Target, the NusA-like transcription termination signal-binding factor: MTIVFDTETIKIINIFETLTQVSVKDCILMDDRIYVLTEEGELKKLRENGHVLRNLEKTLNKKILIFEYSKDLSLFLKNSIKGMRELKIRNEKEKKIVEIVVESSFKSLAIGKDGKNIKALRQILKRNYDVDNLVIR

Starting binder, a nanobody numbered sequentially along its chain: QVKLQESGGGLVQPGESLTLSCAVSVRNFSNYTLGWYRQAPGKQREMVASIASDGDSGYLDSVKGRFTVSRDNTKNTVKLQMNSLKPEDTAIYYCNALRIPRLNLYMYWGQGTQVTVSS

Here is the predicted structure of the unmutated complex.
Amino acid sequence: MTIVFDTETIKIINIFETLTQVSVKDCILMDDRIYVLTEEGELKKLRENGHVLRNLEKTLNKKILIFEYSKDLSLFLKNSIKGMRELKIRNEKEKKIVEIVVESSFKSLAIGKDGKNIKALRQILKRNYDVDNLVIR
Amino acid sequence: QVKLQESGGGLVQPGESLTLSCAVSVRNFSNYTLGWYRQAPGKQREMVASIASDGDSGYLDSVKGRFTVSRDNTKNTVKLQMNSLKPEDTAIYYCNALRIPRLNLYMYWGQGTQVTVSS
Repeated sequence: MTIVFDTETIKIINIFETLTQVSVKDCILMDDRIYVLTEEGELKKLRENGHVLRNLEKTLNKKILIFEYSKDLSLFLKNSIKGMRELKIRNEKEKKIVEIVVESSFKSLAIGKDGKNIKALRQILKRNYDVDNLVIR
Repeated sequence: QVKLQESGGGLVQPGESLTLSCAVSVRNFSNYTLGWYRQAPGKQREMVASIASDGDSGYLDSVKGRFTVSRDNTKNTVKLQMNSLKPEDTAIYYCNALRIPRLNLYMYWGQGTQVTVSS
């Protein structure tokens, strides 16, 4: 699937890649938040350089949440959703549906304020994994 | 015309200190985020320290507690105090000035100054 970015998103991707040296696969903007999906293997570049990310958040006046792409959808979900306990992936009538069970103490984090986190995650899943629906139980 | 000029590099023994200074010739210096980057042979350039327009600073984990960045908005300078220097701090150090008005990236670099910590 070809992802098409608007001008604002392209500029943010360029800034992020220039300052972090991390390759970006996808980027979603929601008000005061930026959701970045890195290319596989790139997230480790930020582990010892948390100050770079904090500097960027300060400069842009936005919170940045980072996910790492994996060719293995199950691994992506496990790494991206804290407290995920169960995972079921099924295909129905050309629709791919992901169902997960999240520990009750982590459900609000997975959904995020005003549903921003789950909305961003659904877009990432649609655009990068061809997932048509994400259900959190 | 933007000009950044570093000074203060040199050869030191482990455990010694150096102060790097950078004179930054820009309009509206107070609006810039200033930073220090370093690049050792065969390695990627990495951000060592940064200081925002409001004075908030950040550091690479390996230098935290040893290095201090500061800025002087009246003299248009940014400084890096480097204490307890180690051989792994050996690199070319670059001054950097950055702003992102309306998401347009303006980033300027100095020529670099060599810091060598003997082993």

The site was largely helical. The binder's CDR3 covered the target's stretch from Glu8 to Leu19, including hydrophobic Ile12 and Ile15, and reached Thr59 and Leu60. CDR2 and the framework faced the target's more polar His51, Asn55 and Lys58. All structures and binding effects here are a model's plausible estimates, not measurements. Each mutant was built on, and compared with, the best design so far, the incumbent.

The first mutant combined Ser50→Lys in CDR2 with Asn104→Trp in CDR3. The serine had grazed the target's Asn55, and the asparagine had hydrogen-bonded to its Lys11. The pair was predicted to diminish binding sharply. No reliable complex emerged, but an added positive charge near a lysine-rich surface, or a bulky ring replacing a polar partner, could have been responsible.

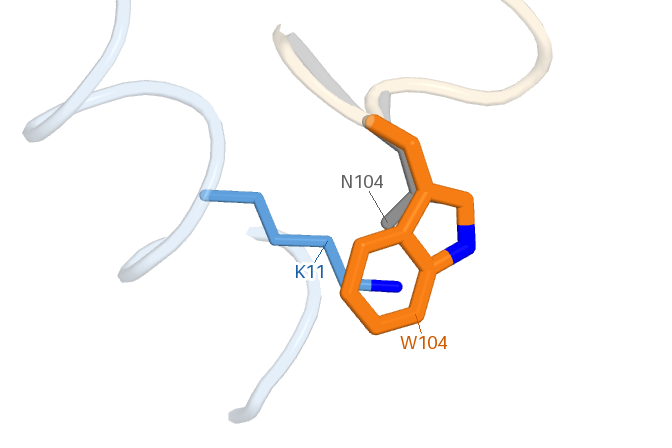
Asn104→Trp beside the target's Lys11, with the old side chain gray, the new one orange and target residues blue. Each close-up shows one of several predicted models, with close polar atoms joined by dashes; only those that persist from model to model count as bonds in the text.

Thr33→Val in CDR1 and Arg102→Asp in CDR3 altered residues that only brushed the target, the former at Asn55 and Thr59, the latter at Lys11. Predicted binding was essentially unchanged, and the incumbent stayed. Both positions remained peripheral, which probably explains why even a charge reversal was tolerated. Some framework contacts moved from the target's His51 to Glu48 and Asn49.

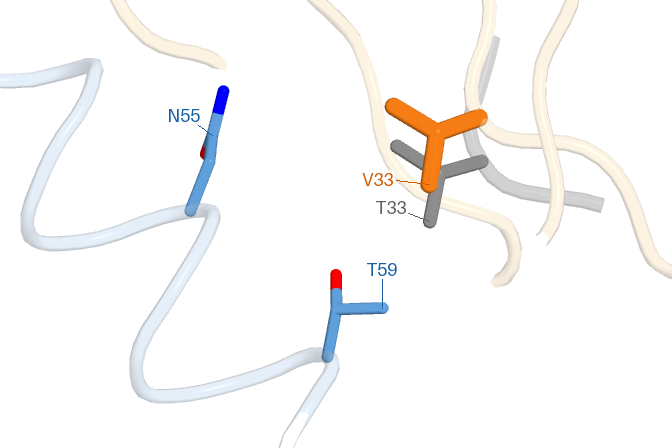
Thr33→Val with the target's Asn55 and Thr59.

In CDR2, Ser50→Asn and Tyr59→Val replaced light contacts with the target's Asn55 and His51, respectively. The mutant was predicted to bind about as well as the incumbent and was not kept. Asn50 sat more closely against Asn55, but the binder's Met47 lost its backbone hydrogen bond to His51, perhaps cancelling any gain.

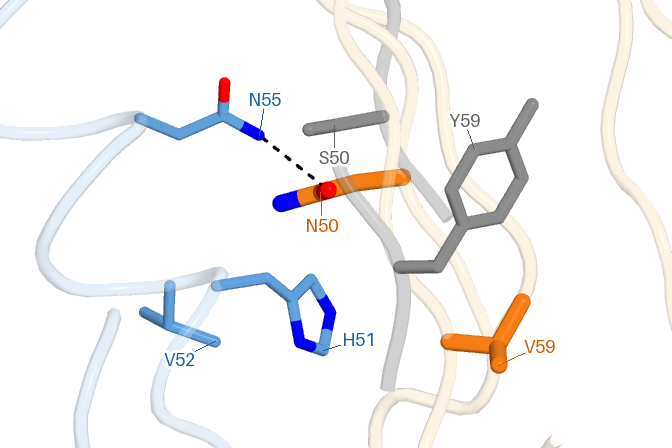
Ser50→Asn and Tyr59→Val near the target's His51, Val52 and Asn55.

Thr33→Ile was paired with Met107→Gln, which changed a CDR3 residue resting on the target's Leu19. This mutant was predicted to bind more weakly. Ile33 stayed peripheral, Gln107 only skimmed the target's Thr18 and Leu19, and binder contacts with its His51 and Leu60 disappeared. A polar amide probably covered the leucine less well than methionine had.

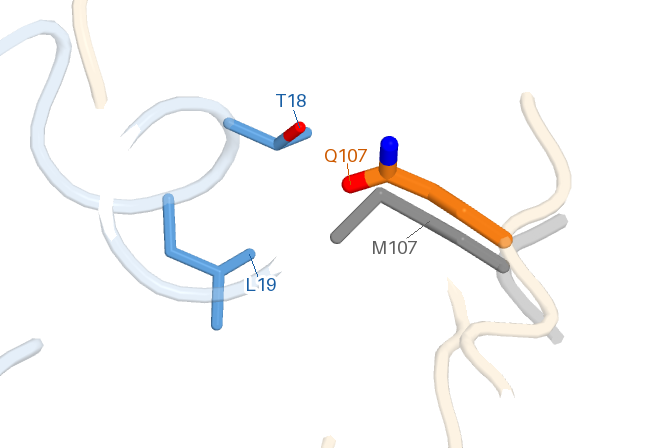
Met107→Gln with the target's Thr18 and Leu19.

Ala52→Ile in CDR2 and Leu98→Met in CDR3 changed residues lying against the target's Lys58 and Leu19, respectively. Together they were predicted to boost binding, and both entered the incumbent. The partners stayed the same, so the contacts did not explain the gain. Isoleucine may have covered more of the lysine's hydrocarbon stem, or flexible methionine may have fitted the leucine better.

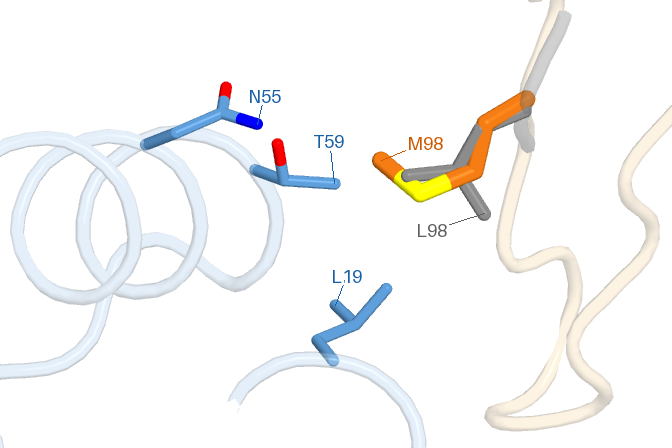
Leu98→Met with the target's Leu19, Asn55 and Thr59.

Next came Ile52→Phe, at the contact with the target's Lys58, and Tyr106→Phe, at a CDR3 position with no lasting target contact. Binding was predicted to tighten, and both changes were carried forward. Phe52 spanned the target's Asn55 and Lys58, while Phe106 remained uninvolved. The broader ring at 52 was the likelier cause, though it was not tested alone.

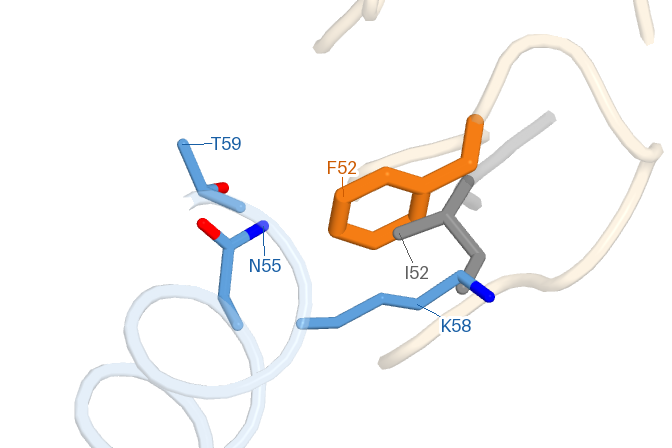
Ile52→Phe with the target's Asn55, Lys58 and Thr59.

Ser50→Tyr and Ser57→Trp put two aromatics into CDR2. Ser50 had by now been hydrogen-bonding to the target's Asn55, whereas Ser57 had no steady partner. The mutant was predicted to bind more tightly and became the incumbent. Tyr50 lay against the target's His51 and Asn55, and the binder's framework Arg45 gained a backbone hydrogen bond to Gln21. Trp57 found no steady contact, suggesting that the tyrosine's wider coverage mattered more.

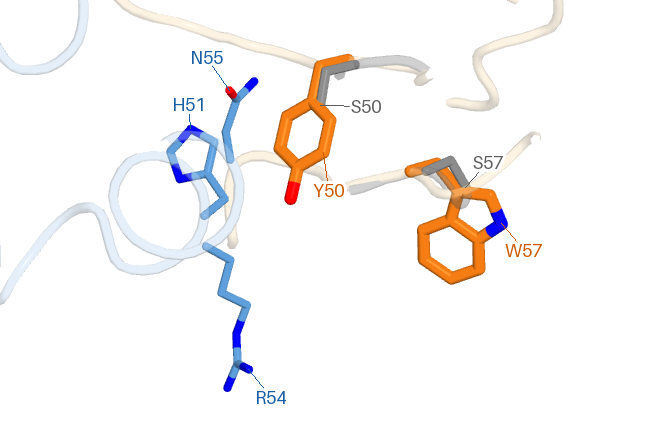
Ser50→Tyr and Ser57→Trp near the target's His51, Arg54 and Asn55.

Tyr50→Ser removed the ring from the target's His51 and Asn55, while Met107→Gln replaced a side chain now resting on its Thr18. The combination was predicted to diminish binding. Ser50 hydrogen-bonded to both of the ring's former partners, but Gln107 made only glancing contact, and the binder lost its hold on the target's Gln21 and Phe52's contact with Thr59. The new hydrogen bonds apparently could not make up for the lost packing.

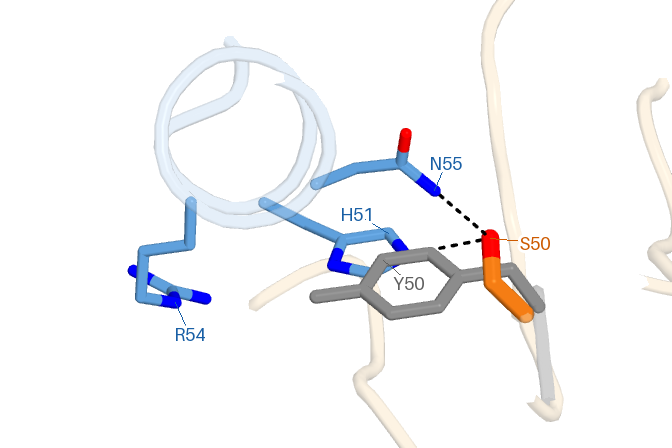
Tyr50→Ser with the target's His51, Arg54 and Asn55.

Phe52→Leu came with Arg102→Met. The phenylalanine had covered the target's Asn55, Lys58 and Thr59, while the arginine had grazed Lys11. Weaker binding was predicted. Leu52 retained only Lys58, and the binder's Asp54 lost its salt bridge to that lysine. Since position 102 stayed marginal and had tolerated aspartate, losing the ring was the more plausible cause.

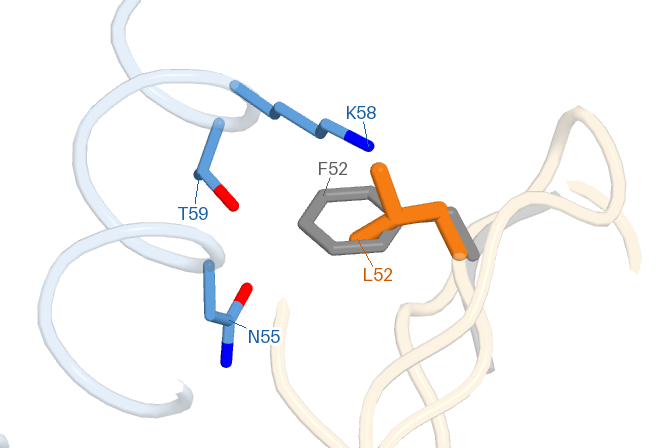
Phe52→Leu with the target's Asn55, Lys58 and Thr59.

Asp56→Leu removed a CDR2 salt bridge to the target's Lys58, and Met98→Asn replaced a hydrophobic contact with its Leu19. The mutant was predicted to bind far more weakly. The model could not place it with confidence. Each change plausibly mismatched its partner, offering hydrocarbon to a charge and an amide to a leucine.

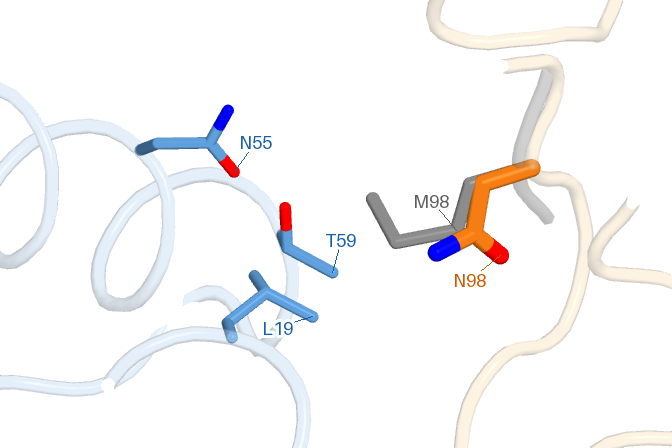
Met98→Asn, overlaid on the incumbent's pose, with the target's Leu19, Asn55 and Thr59.

Leu103→Gly and Leu105→Gln altered CDR3. Leu103 had nestled among the target's Glu8, Lys11, Ile12 and Ile15, and Leu105 had covered Ile15 and Thr18. A large drop in binding was predicted. The binder shifted, with Gly103 merely brushing Lys11 and Gln105 keeping only Ile15. The leucines had probably anchored the loop by burying this nonpolar patch.

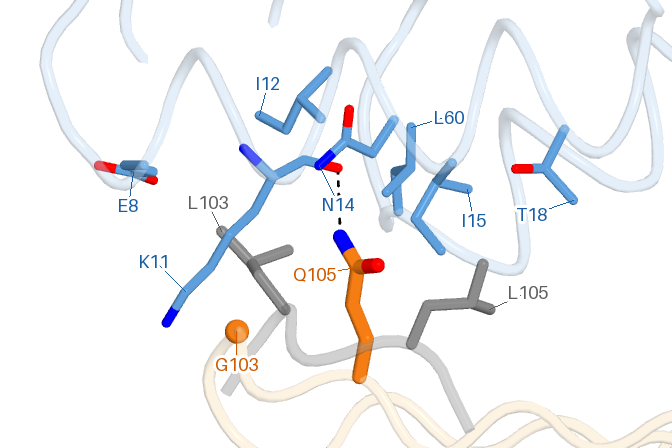
Leu103→Gly and Leu105→Gln with target residues including Glu8, Lys11, Ile12, Ile15 and Thr18.

Thr33→Val, at a faint contact with the target's Asn55, was combined with Phe52→Lys, at the ring spanning its Asn55, Lys58 and Thr59. This was predicted to diminish binding severely, and no dependable pose was found. Val33 had been tolerated earlier, so suspicion fell on Lys52, which gave up the ring and could have repelled the target's Lys58.

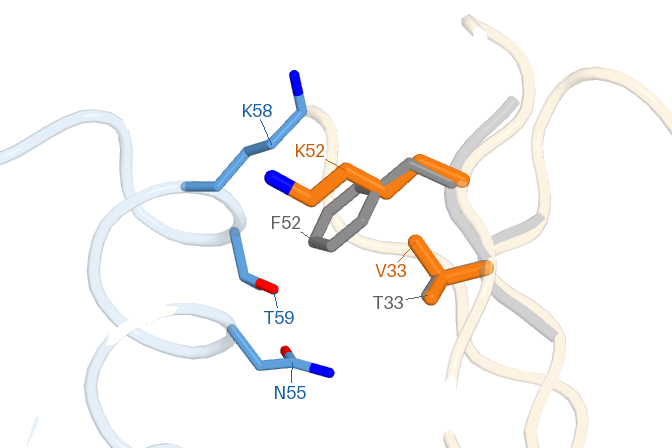
Phe52→Lys and Thr33→Val, overlaid on the incumbent's pose, with the target's Asn55, Lys58 and Thr59.

Asp54→Asn in CDR2 and Asn104→Leu changed two partners of target lysines, a salt bridge to Lys58 and a hydrogen bond to Lys11. The mutant was predicted to bind more weakly. Asn54 hardly reached Lys58, and Leu104 leaned on Lys11 without a hydrogen bond. Both lysines seemed to prefer a charged or polar partner, though the two effects could not be separated.

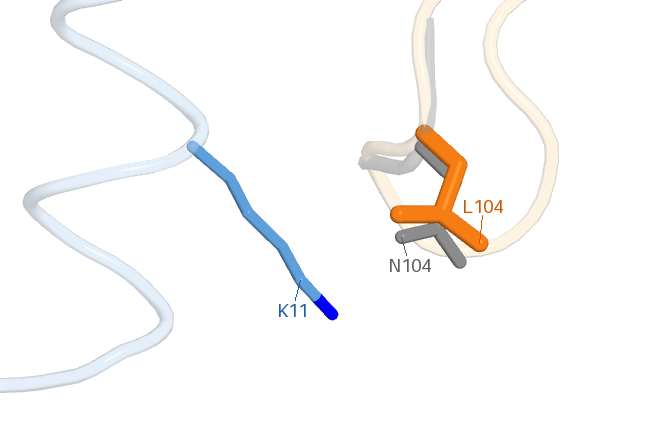
Asn104→Leu with the target's Lys11.

Tyr59→His and Met107→Tyr replaced a slight contact with the target's His51 and a firmer one with its Thr18. Predicted binding fell steeply. His59 made a backbone hydrogen bond to His51, and Tyr107 covered Thr18 and Leu19, but the backbone hydrogen bonds of the binder's Arg45 and Met47 vanished. The rigid ring at 107 may have gained local contact while unsettling the wider fit.

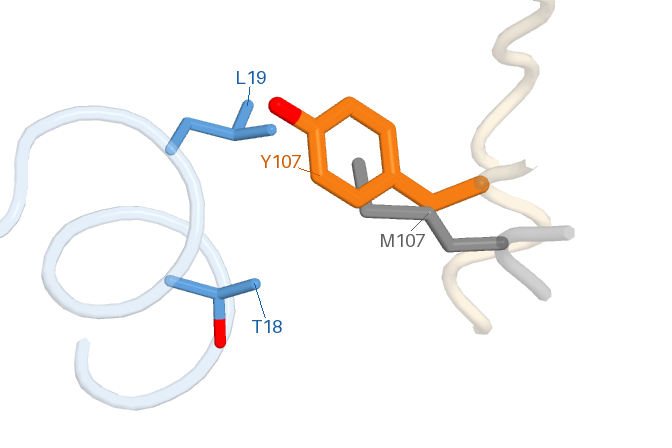
Met107→Tyr with the target's Thr18 and Leu19.

Tyr59→Leu, again at the slight contact with the target's His51, accompanied Asn104→Asp, at the hydrogen bond to its Lys11. Binding was predicted to hold steady, so the incumbent remained. Leu59 stayed marginal, and Asp104 formed a salt bridge with Lys11. Exposed salt bridges often add little over a hydrogen bond, which may have been the case here.

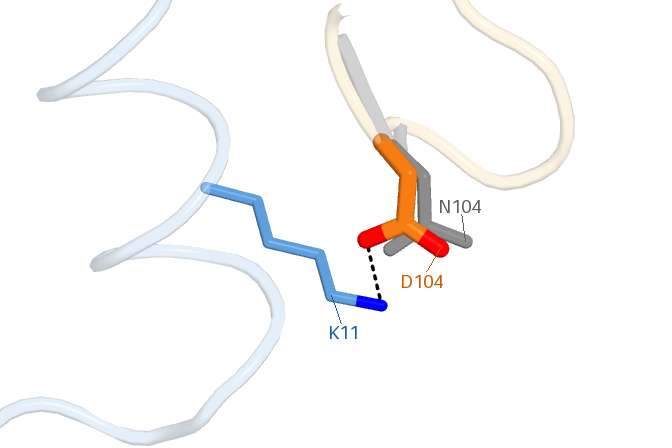
Asn104→Asp with the target's Lys11.

Leu103→Ile and Leu105→Glu changed the leucines on either side of the target's Ile15, the first also touching Glu8, Lys11 and Ile12, the second Thr18. The mutant was predicted to bind much more weakly. Neither new residue kept a steady target contact. Burying glutamate against Ile15 would be costly, and isoleucine's branch near the backbone may not have suited the space leucine had filled.

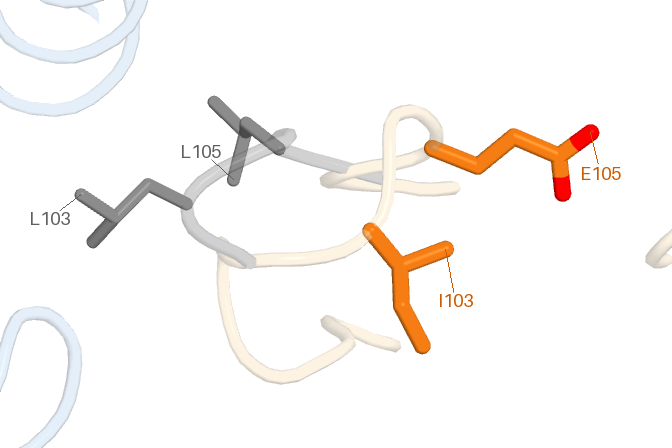
Leu103→Ile and Leu105→Glu, with the old binder overlaid on the new pose and no target residue near enough to draw.

Asp54→Glu lengthened an acid paired with the target's Lys58, and Tyr59→Leu replaced the ring grazing its His51. No appreciable change in binding was predicted, and neither was adopted. Glu54 preserved the salt bridge, and Leu59 stayed at the margin, suggesting that charge mattered more than length at 54.

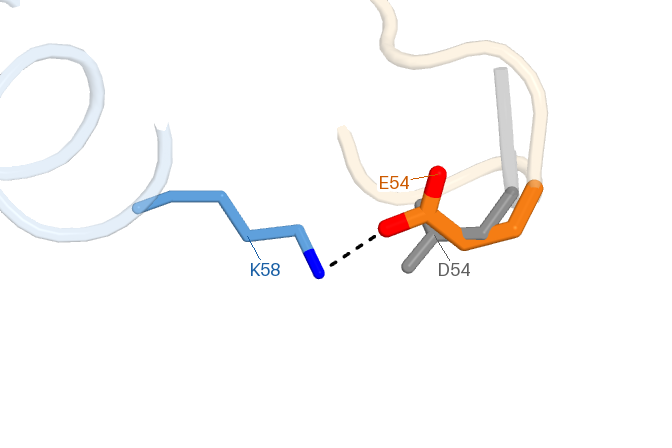
Asp54→Glu with the target's Lys58.

Asp54→Ser removed that acid from the target's Lys58, while Leu103→Ile reshaped the contact with its Glu8, Lys11, Ile12 and Ile15. The pair was predicted to diminish binding greatly and yielded no trustworthy complex. Either could have been responsible, since every mutant lacking an acid at 54 or leucine at 103 had fared worse, always alongside another change.

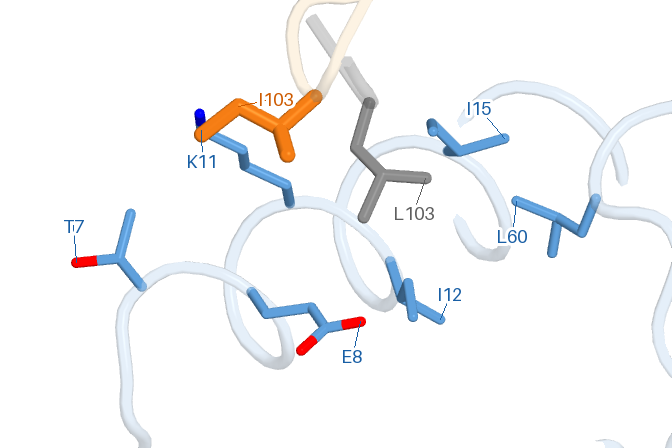
Leu103→Ile, overlaid on the incumbent's pose, with target residues including Glu8, Lys11, Ile12 and Ile15.

The best design overall carried Ser50→Tyr, Ala52→Phe, Ser57→Trp, Leu98→Met and Tyr106→Phe. It had a confidently modelled interface and was predicted to bind far more tightly than the starting nanobody.

Final binder: QVKLQESGGGLVQPGESLTLSCAVSVRNFSNYTLGWYRQAPGKQREMVAYIFSDGDWGYLDSVKGRFTVSRDNTKNTVKLQMNSLKPEDTAIYYCNAMRIPRLNLFMYWGQGTQVTVSS

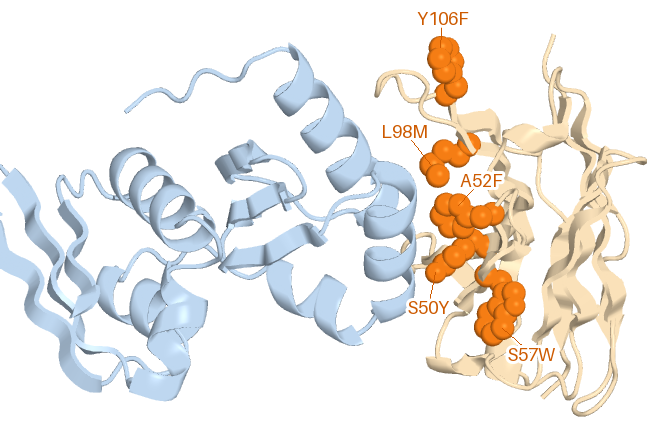
The whole final complex, with the target pale blue, the binder pale orange and side chains differing from the start as orange spheres.

Although changes were always tested in pairs, the predictions favored a consistent pattern. The target's Ile12, Ile15, Thr18 and Leu19 called for nonpolar CDR3 side chains: leucine at binder positions 103 and 105, methionine at 98 and 107, and the untested Ile100. The surface from His51 to Thr59 suited the binder's aromatic Tyr50 and Phe52, supported by framework Arg45, Met47 and Leu60. The target's Lys58 favored aspartate or glutamate at binder position 54 and aspartate at 56, while its Lys11 accepted asparagine or aspartate at 104. Binder positions 33, 59 and 102 tolerated some substitutions without gain, and Trp57 and Phe106 had no clear interface role.

The predictions argued against lysine at binder positions 50 or 52, removing the acids around the target's Lys58, and hydrophobic residues at 104. They also disfavored polar replacements at 98, 105 or 107, tyrosine at 107, and shrinking or reshaping Leu103.